# A minibinder against an Azospirillum invasion protein

The target was an invasion protein from Azospirillum.

Target sequence: MTRPWHHRGRKGVQGPRRWCVLAVPAIVATIAGHAAATGLPGGSSALRETYDRWEVACVAQETSPRCFMMQTLLDGESRQRLLTVEVLPAPGGTATATLIMPFGLDLAKGVTLSYGDDAKGPSRPITTCLPIGCIVPLAFDAATIAGLKKAATLTVGAVTMDGGKAVRIPVPLKGFPAAFARISAMSN

Starting binder: MKFDIGFADNPEAFARYILRQIPYYRRAVKEAREDGDPEAAARAEKILSQLLRQYEDLKEEGLIPQ

Co-folded model of the target and the binder:
Amino acid sequence: MTRPWHHRGRKGVQGPRRWCVLAVPAIVATIAGHAAATGLPGGSSALRETYDRWEVACVAQETSPRCFMMQTLLDGESRQRLLTVEVLPAPGGTATATLIMPFGLDLAKGVTLSYGDDAKGPSRPITTCLPIGCIVPLAFDAATIAGLKKAATLTVGAVTMDGGKAVRIPVPLKGFPAAFARISAMSN
Amino acid sequence: MKFDIGFADNPEAFARYILRQIPYYRRAVKEAREDGDPEAAARAEKILSQLLRQYEDLKEEGLIPQ
Repeated sequence: MTRPWHHRGRKGVQGPRRWCVLAVPAIVATIAGHAAATGLPGGSSALRETYDRWEVACVAQETSPRCFMMQTLLDGESRQRLLTVEVLPAPGGTATATLIMPFGLDLAKGVTLSYGDDAKGPSRPITTCLPIGCIVPLAFDAATIAGLKKAATLTVGAVTMDGGKAVRIPVPLKGFPAAFARISAMSN
Repeated sequence: MKFDIGFADNPEAFARYILRQIPYYRRAVKEAREDGDPEAAARAEKILSQLLRQYEDLKEEGLIPQ
């Protein structure tokens, strides 16, 4: 709450209403034409779509929608959550992503990512653990996004704290190219 | 206290995970220093600091067993 301004300054009947102004001149164009500038399809305020294992969600914003895609991976036998991954588009065909990992991992060892024929990449830090899980922030450059679009699986590697056991979590990438294209197109 | 990998379904489960991790990372700092590995020590110290801050938050919320 830093600021000021003048306070007394708020004088109830202020200018806002006087600016009303003017809806007047641009009546038709302002009313109709600006719906498209905020737009999701059909002028909706929110969108949800499914692309194989990926859920796309968008919310209308003043200039362009804000969109992301996510997957919560469950173990096929036990149905327990293994992780959640969220991906948000960024300029230039890049993205930011967040892994939400379970508790009980060796936090000092972080996680590793691999896909396609690539060798295991460098360890990425687990930066904090919240009630929702342990957080791994990621940045994907355009080359990484291109690789994920071609690969079948993103393998997330970690180590258990107790016992030091390797954990390998295969995240399916089927639907990733279409989901990523969708969130990128809508967020422009 | 049982310790395995998993997600917390309630605040008490979250508190148990935090409490279980603190002694592990205290030992990890100690062992890394004894091994002369300052990078491992720094990583473990950063983790331990975060866990101790979360412990203090849980304590203020009344979620730490006495």

Every structure and binding outcome here came from computational prediction, and none was measured experimentally.

## The binder's N-terminal loop

We began with methionine in place of Phe7 and glutamine in place of Phe14. Computed binding went down sharply, and no reliable pose emerged. In the parent, Phe7 had nestled among the target's Arg81, Leu82, Ile100, Met101, Pro102 and Gly133, while Phe14, on helix 1, lay against target Phe103, Leu130 and Pro131. Removing both rings probably cost much of the hydrophobic packing.

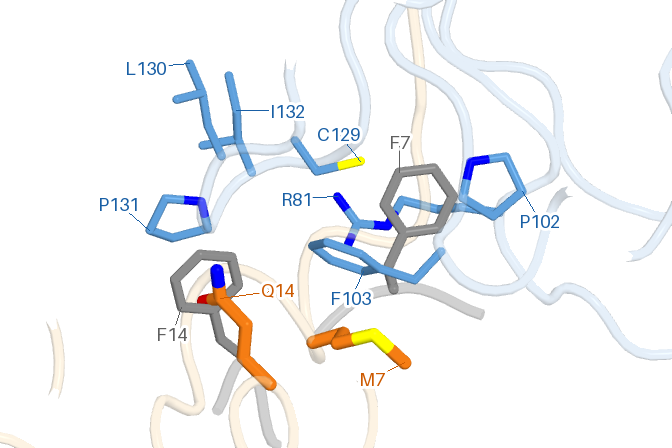
Methionine for Phe7 and glutamine for Phe14, overlaid on the parent's pose near target Arg81, Phe103 and Pro131, with old side chains gray, new ones orange and target residues blue. These views use one predicted model apiece and draw its polar contacts as dashes; the discussion ignores those that don't recur across predictions.

Tyrosine in place of Gly6, with methionine in place of Ile47, was predicted to impair binding severely, again leaving no trustworthy pose. Gly6 had made a backbone-to-backbone hydrogen bond with target Phe103, and Ile47, on helix 2, had rested on target Leu107 and Ala108. A bulky ring may have crowded the loop, though either mutation could have been responsible.

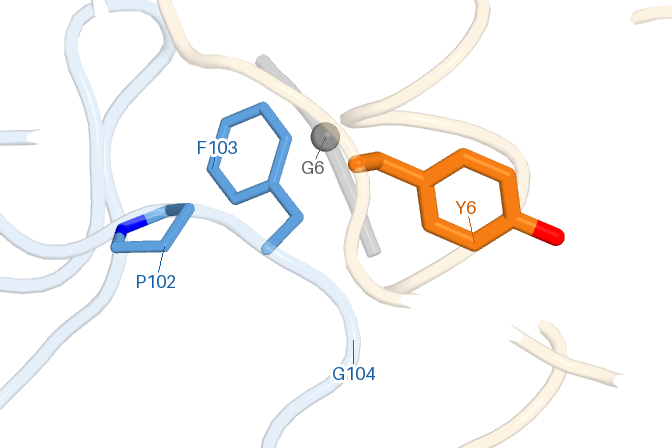
Tyrosine for Gly6, with target Pro102, Phe103 and Gly104.

Next came glutamine in place of Met1 and proline in place of Ala8. Predicted affinity was higher, and this mutant became the parent. Gln1 only grazed target Asp162, where methionine had held no lasting contact. Pro8 kept alanine's packing on target Phe103, while binder Ile5 traded Phe103 for Pro102. Proline restricts the backbone and may have steadied the loop, although its effect was not isolated.

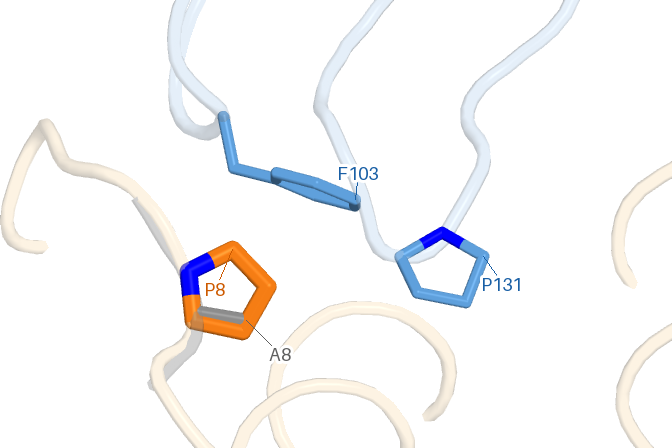
Proline for Ala8, with target Phe103 and Pro131.

## The binder's two helices

With tyrosine in place of Phe14 and asparagine in place of Gln21, the binder was predicted to bind much more weakly. Tyr14 kept the ring's contacts and added a hydrogen bond to the backbone of target Cys129. But Gln21 had packed against target Met161, which the shorter asparagine merely brushed. The pose shifted, and binder Phe3 and Ile5 lost contacts.

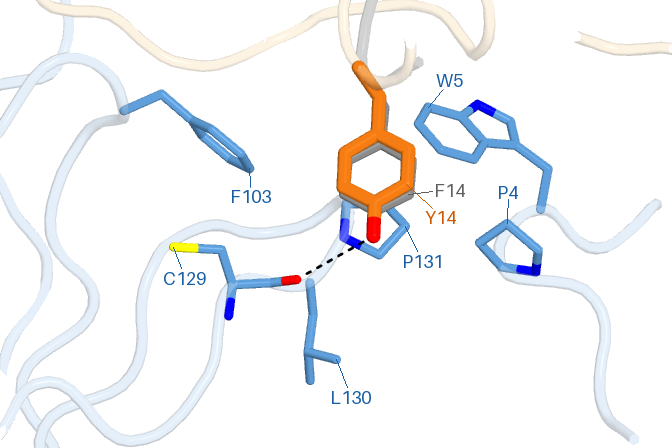
Tyrosine for Phe14, with target Phe103, Cys129, Leu130 and Pro131.

Leucine in place of Ile18, together with asparagine in place of Gln21, was computed to be strongly unfavorable. Position 18 lost its faint touch on target Phe103. Asn21 still reached target Met161, but binder Tyr25 no longer did, and Ile5 left target Thr160. Shortening residue 21 may have disturbed the packing nearby.

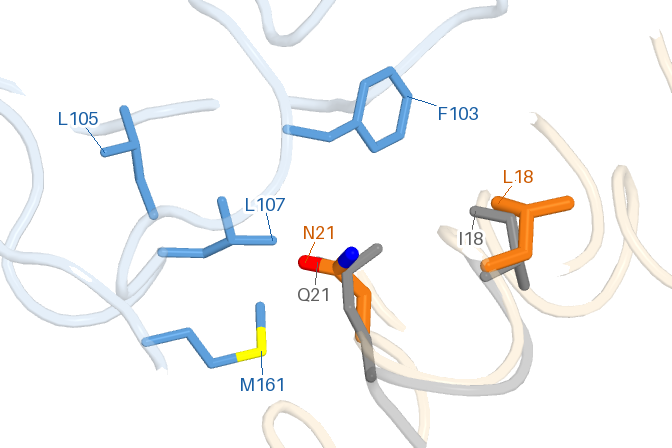
Asparagine for Gln21 and leucine for Ile18, with target Phe103, Leu107 and Met161.

Arginine in place of Lys46 and threonine in place of Gln54 left computed binding about the same, so the parent stayed. Neither side chain at 46 held on to the target. Thr54 gave up glutamine's hydrogen bond to the backbone of target Cys129, suggesting that this bond was dispensable.

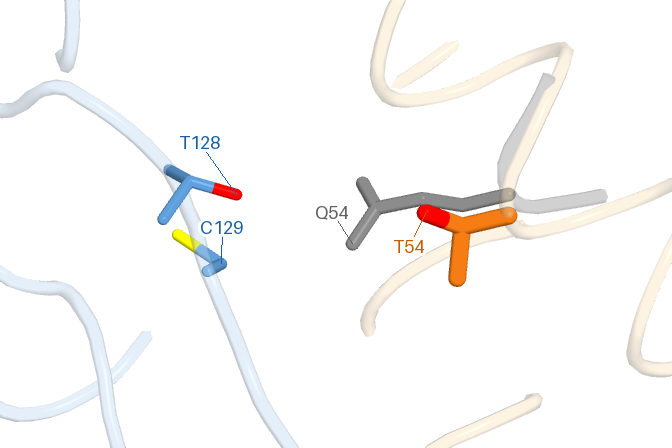
Threonine for Gln54, with target Thr128 and Cys129.

For phenylalanine in place of Tyr17 and valine in place of Tyr24, predicted affinity was far lower. Phe17 still lay against target Phe103. Val24 kept contact with target Met161 but could not make tyrosine's hydrogen bond to Asp106, and binder Phe3 and Tyr25 came off Met161. A new salt bridge from binder Arg20 to target Asp162 did not compensate. Losing Tyr24 seemed the likelier cause.

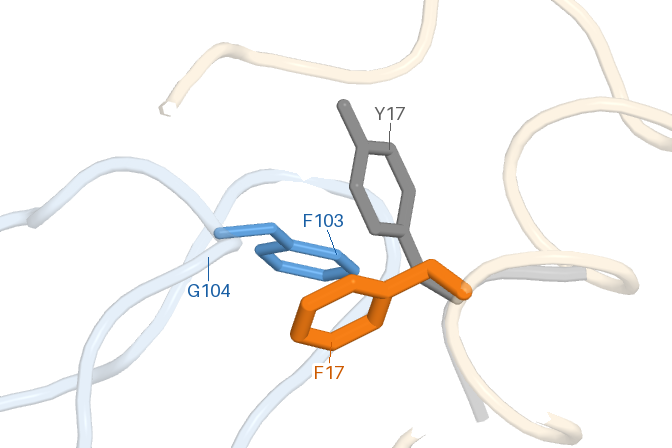
Phenylalanine for Tyr17, with target Phe103 and Gly104.

## The loop and the helical flanks

Arginine in place of Lys2, paired with methionine in place of Phe7, was predicted to weaken binding greatly, and no dependable pose was found. Lys2 had bonded to target Asp162 through a backbone group, an interaction arginine might have preserved. Suspicion therefore fell on position 7, where flexible methionine may have filled the site less well than a flat ring.

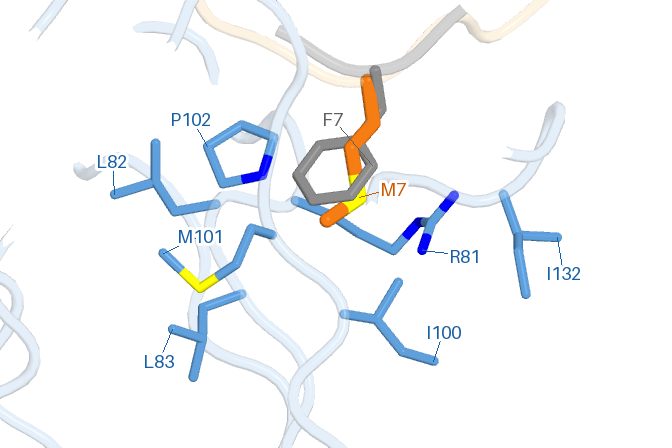
Methionine for Phe7, with target Arg81, Leu82, Ile100, Met101 and Pro102.

Asparagine in place of Tyr17 and glutamine in place of Arg43 made little difference to predicted affinity and were not kept. Asn17 still met target Phe103, so a ring seemed unnecessary there. Gln43 packed on target Ala108 and hydrogen-bonded to its backbone, where arginine had hardly made contact, though binder Ile5 and Tyr25 lost packing elsewhere.

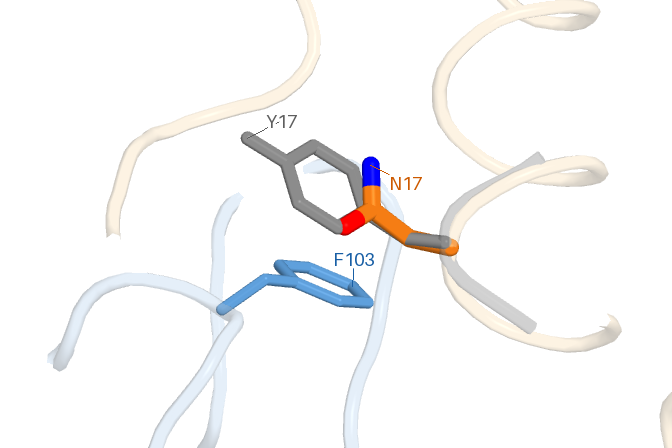
Asparagine for Tyr17, with target Phe103.

With lysine in place of Arg43 and asparagine in place of Gln66, computed binding went up, giving a new parent. Lys43 settled against target Ala108, and binder Ile5 gained a backbone hydrogen bond to target Gln80. Residue 66 stayed clear of the target. Lysine's slimmer chain may have fitted better, but glutamine had also packed there without a net gain, so the contacts offered only a partial explanation.

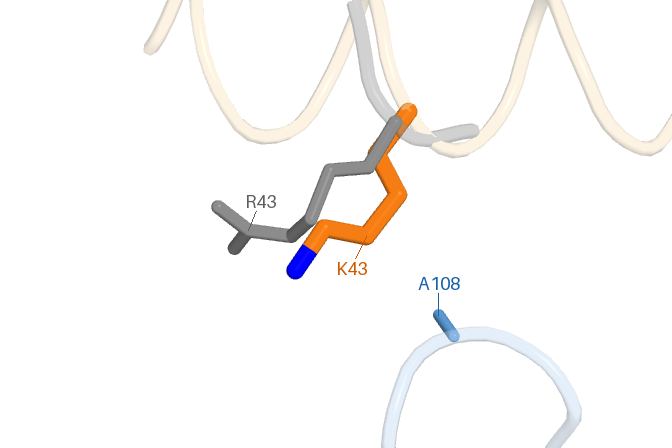
Lysine for Arg43, with target Ala108.

Leucine in place of both Ala15 and Gln54 was computed to be highly unfavorable. Position 15 made no stable target contact either way. Leu54 exchanged the hydrogen bond to target Cys129 for packing, and binder Pro8 lost target Pro131. Since the Thr54 mutant had tolerated losing that bond, the added bulk at either site was a more plausible cause.

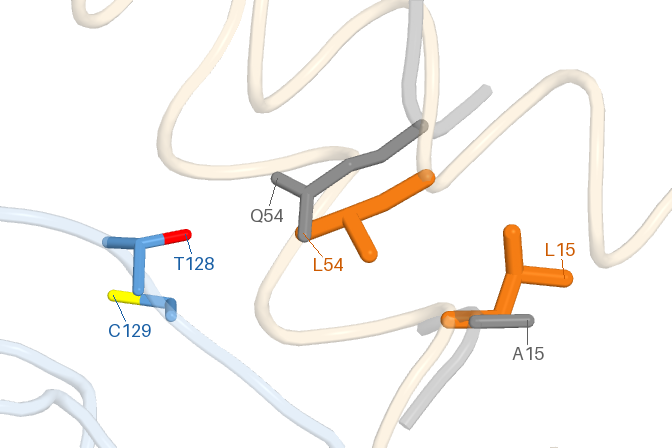
Leucine for Gln54 and Ala15, with target Thr128 and Cys129.

## Around the target's Phe103

Tyrosine in place of Phe14 with leucine in place of Ile18 was predicted to impair binding. Residue 18 still just skimmed target Phe103. Tyr14 retained phenylalanine's packing and again bonded to the backbone of target Cys129, but binder Pro8 lost target Pro131. The extra hydroxyl may have nudged the neighboring loop.

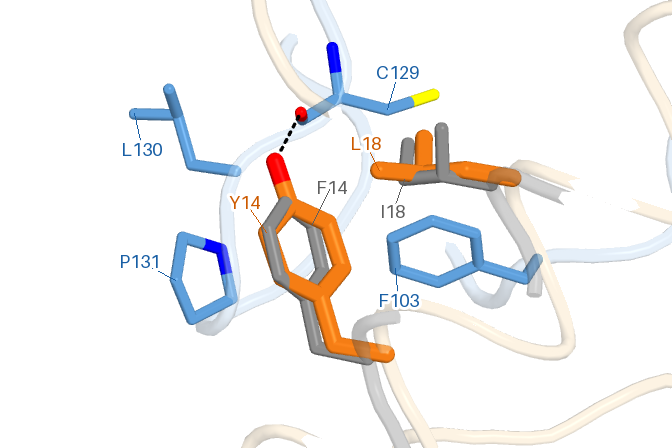
Tyrosine for Phe14 and leucine for Ile18, with target Phe103, Cys129, Leu130 and Pro131.

Computed binding also went down with serine in place of Gly6 and tyrosine in place of Phe14. Ser6 preserved the backbone bond to target Phe103, and binder Phe3 gained packing. Yet Tyr14 again reached target Cys129 while Pro8 left Pro131. Burying a hydroxyl in this nonpolar patch may have cost more than its hydrogen bond repaid.

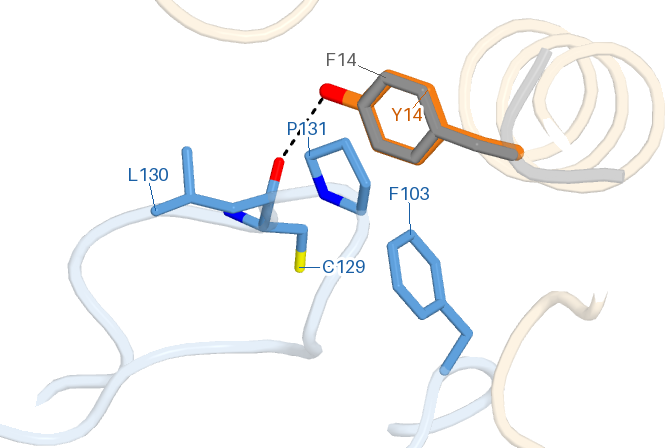
Tyrosine for Phe14, with target Phe103, Cys129, Leu130 and Pro131.

Given threonine in place of Ile5 and alanine in place of Phe7, the binder was predicted to bind far more weakly and had no credible pose. Ile5 had packed against target Pro102, Gly104 and Thr160, and Phe7 had occupied the adjoining site. Shrinking both presumably stripped the loop of its hydrophobic grip.

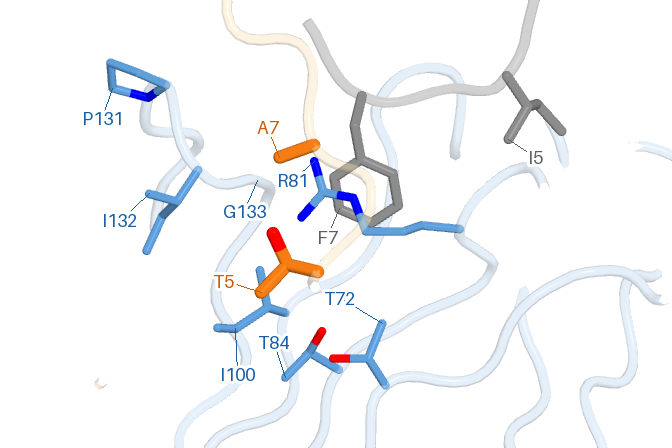
Alanine for Phe7 and threonine for Ile5, overlaid on the parent's pose near target Arg81, Ile100 and Gly133.

Serine in place of Gly6 with asparagine in place of Gln21 gave much lower predicted affinity. Both kept their contacts, with target Phe103 and Met161 respectively, although binder Ile5 lost its bond to target Gln80. These contacts explained little. Still, Ser6, Tyr14 and Leu18 had each accompanied a larger drop when paired with Asn21, pointing to a preference for glutamine's length.

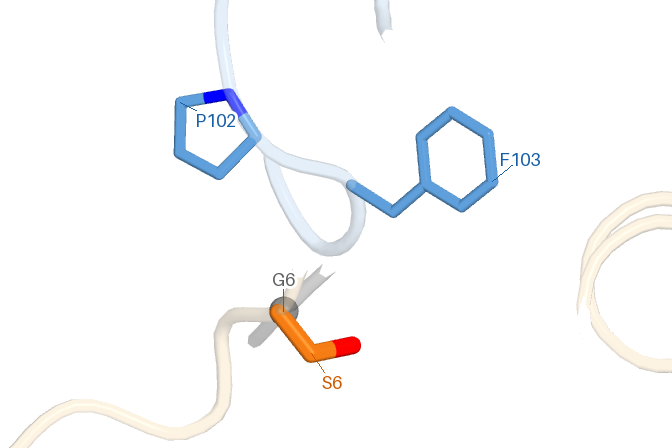
Serine for Gly6, with the parent laid onto the mutant's pose beside target Pro102 and Phe103.

Methionine in place of Phe3 and tyrosine in place of Phe7 sent computed binding steeply down, with no convincing pose. Phe3 had only brushed target Asp162, whereas Phe7 had been closely surrounded. Its site probably could not accommodate even an added hydroxyl, though position 7 was never changed alone.

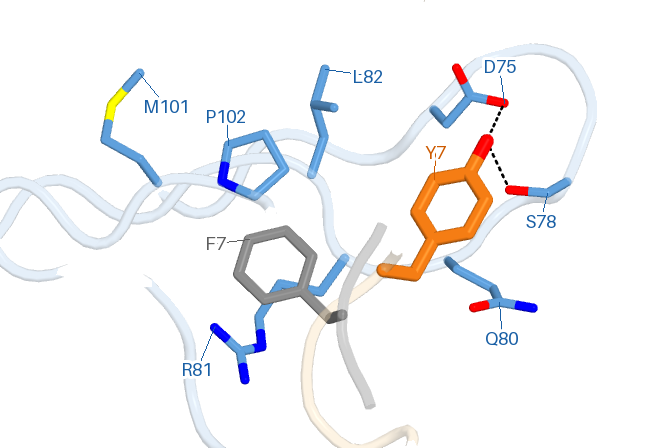
Tyrosine for Phe7, with target Arg81, Leu82, Met101 and Pro102.

## The interface as a whole

The best design carried glutamine in place of Met1, proline in place of Ala8, lysine in place of Arg43 and asparagine in place of Gln66. It was predicted to bind much more tightly than the starting binder, through a confidently modelled interface.

Final binder: QKFDIGFPDNPEAFARYILRQIPYYRRAVKEAREDGDPEAAAKAEKILSQLLRQYEDLKEEGLIPN

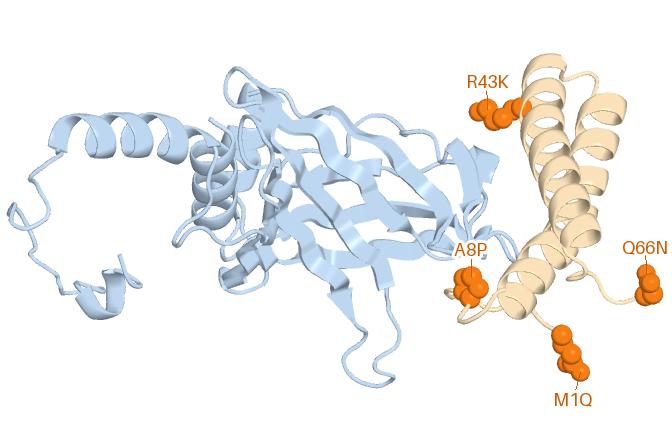
The final complex, with the target pale blue, the binder pale orange and side chains that differ from the start as orange spheres.

The predictions favored a loop with hydrophobic Ile5, glycine at 6 pairing with the backbone of target Phe103, phenylalanine at 7 beside target Ile100 to Pro102, and proline at 8. On helix 1, they favored phenylalanine at 14 against target Phe103, Leu130 and Pro131, glutamine at 21 on target Met161, and tyrosine at 24 reaching target Asp106. Binder Tyr25, Lys43 and Ile47 covered target Leu107 and Ala108, while positions 17 and 54 tolerated smaller polar residues.

Because mutations came in pairs, these preferences remained inferences. The predictions argued against replacing Phe7, adding a hydroxyl at 14, shortening 21 or 24, enlarging 6, or combining leucines at 15 and 54. Extra hydrogen bonds did not make up for disturbed packing.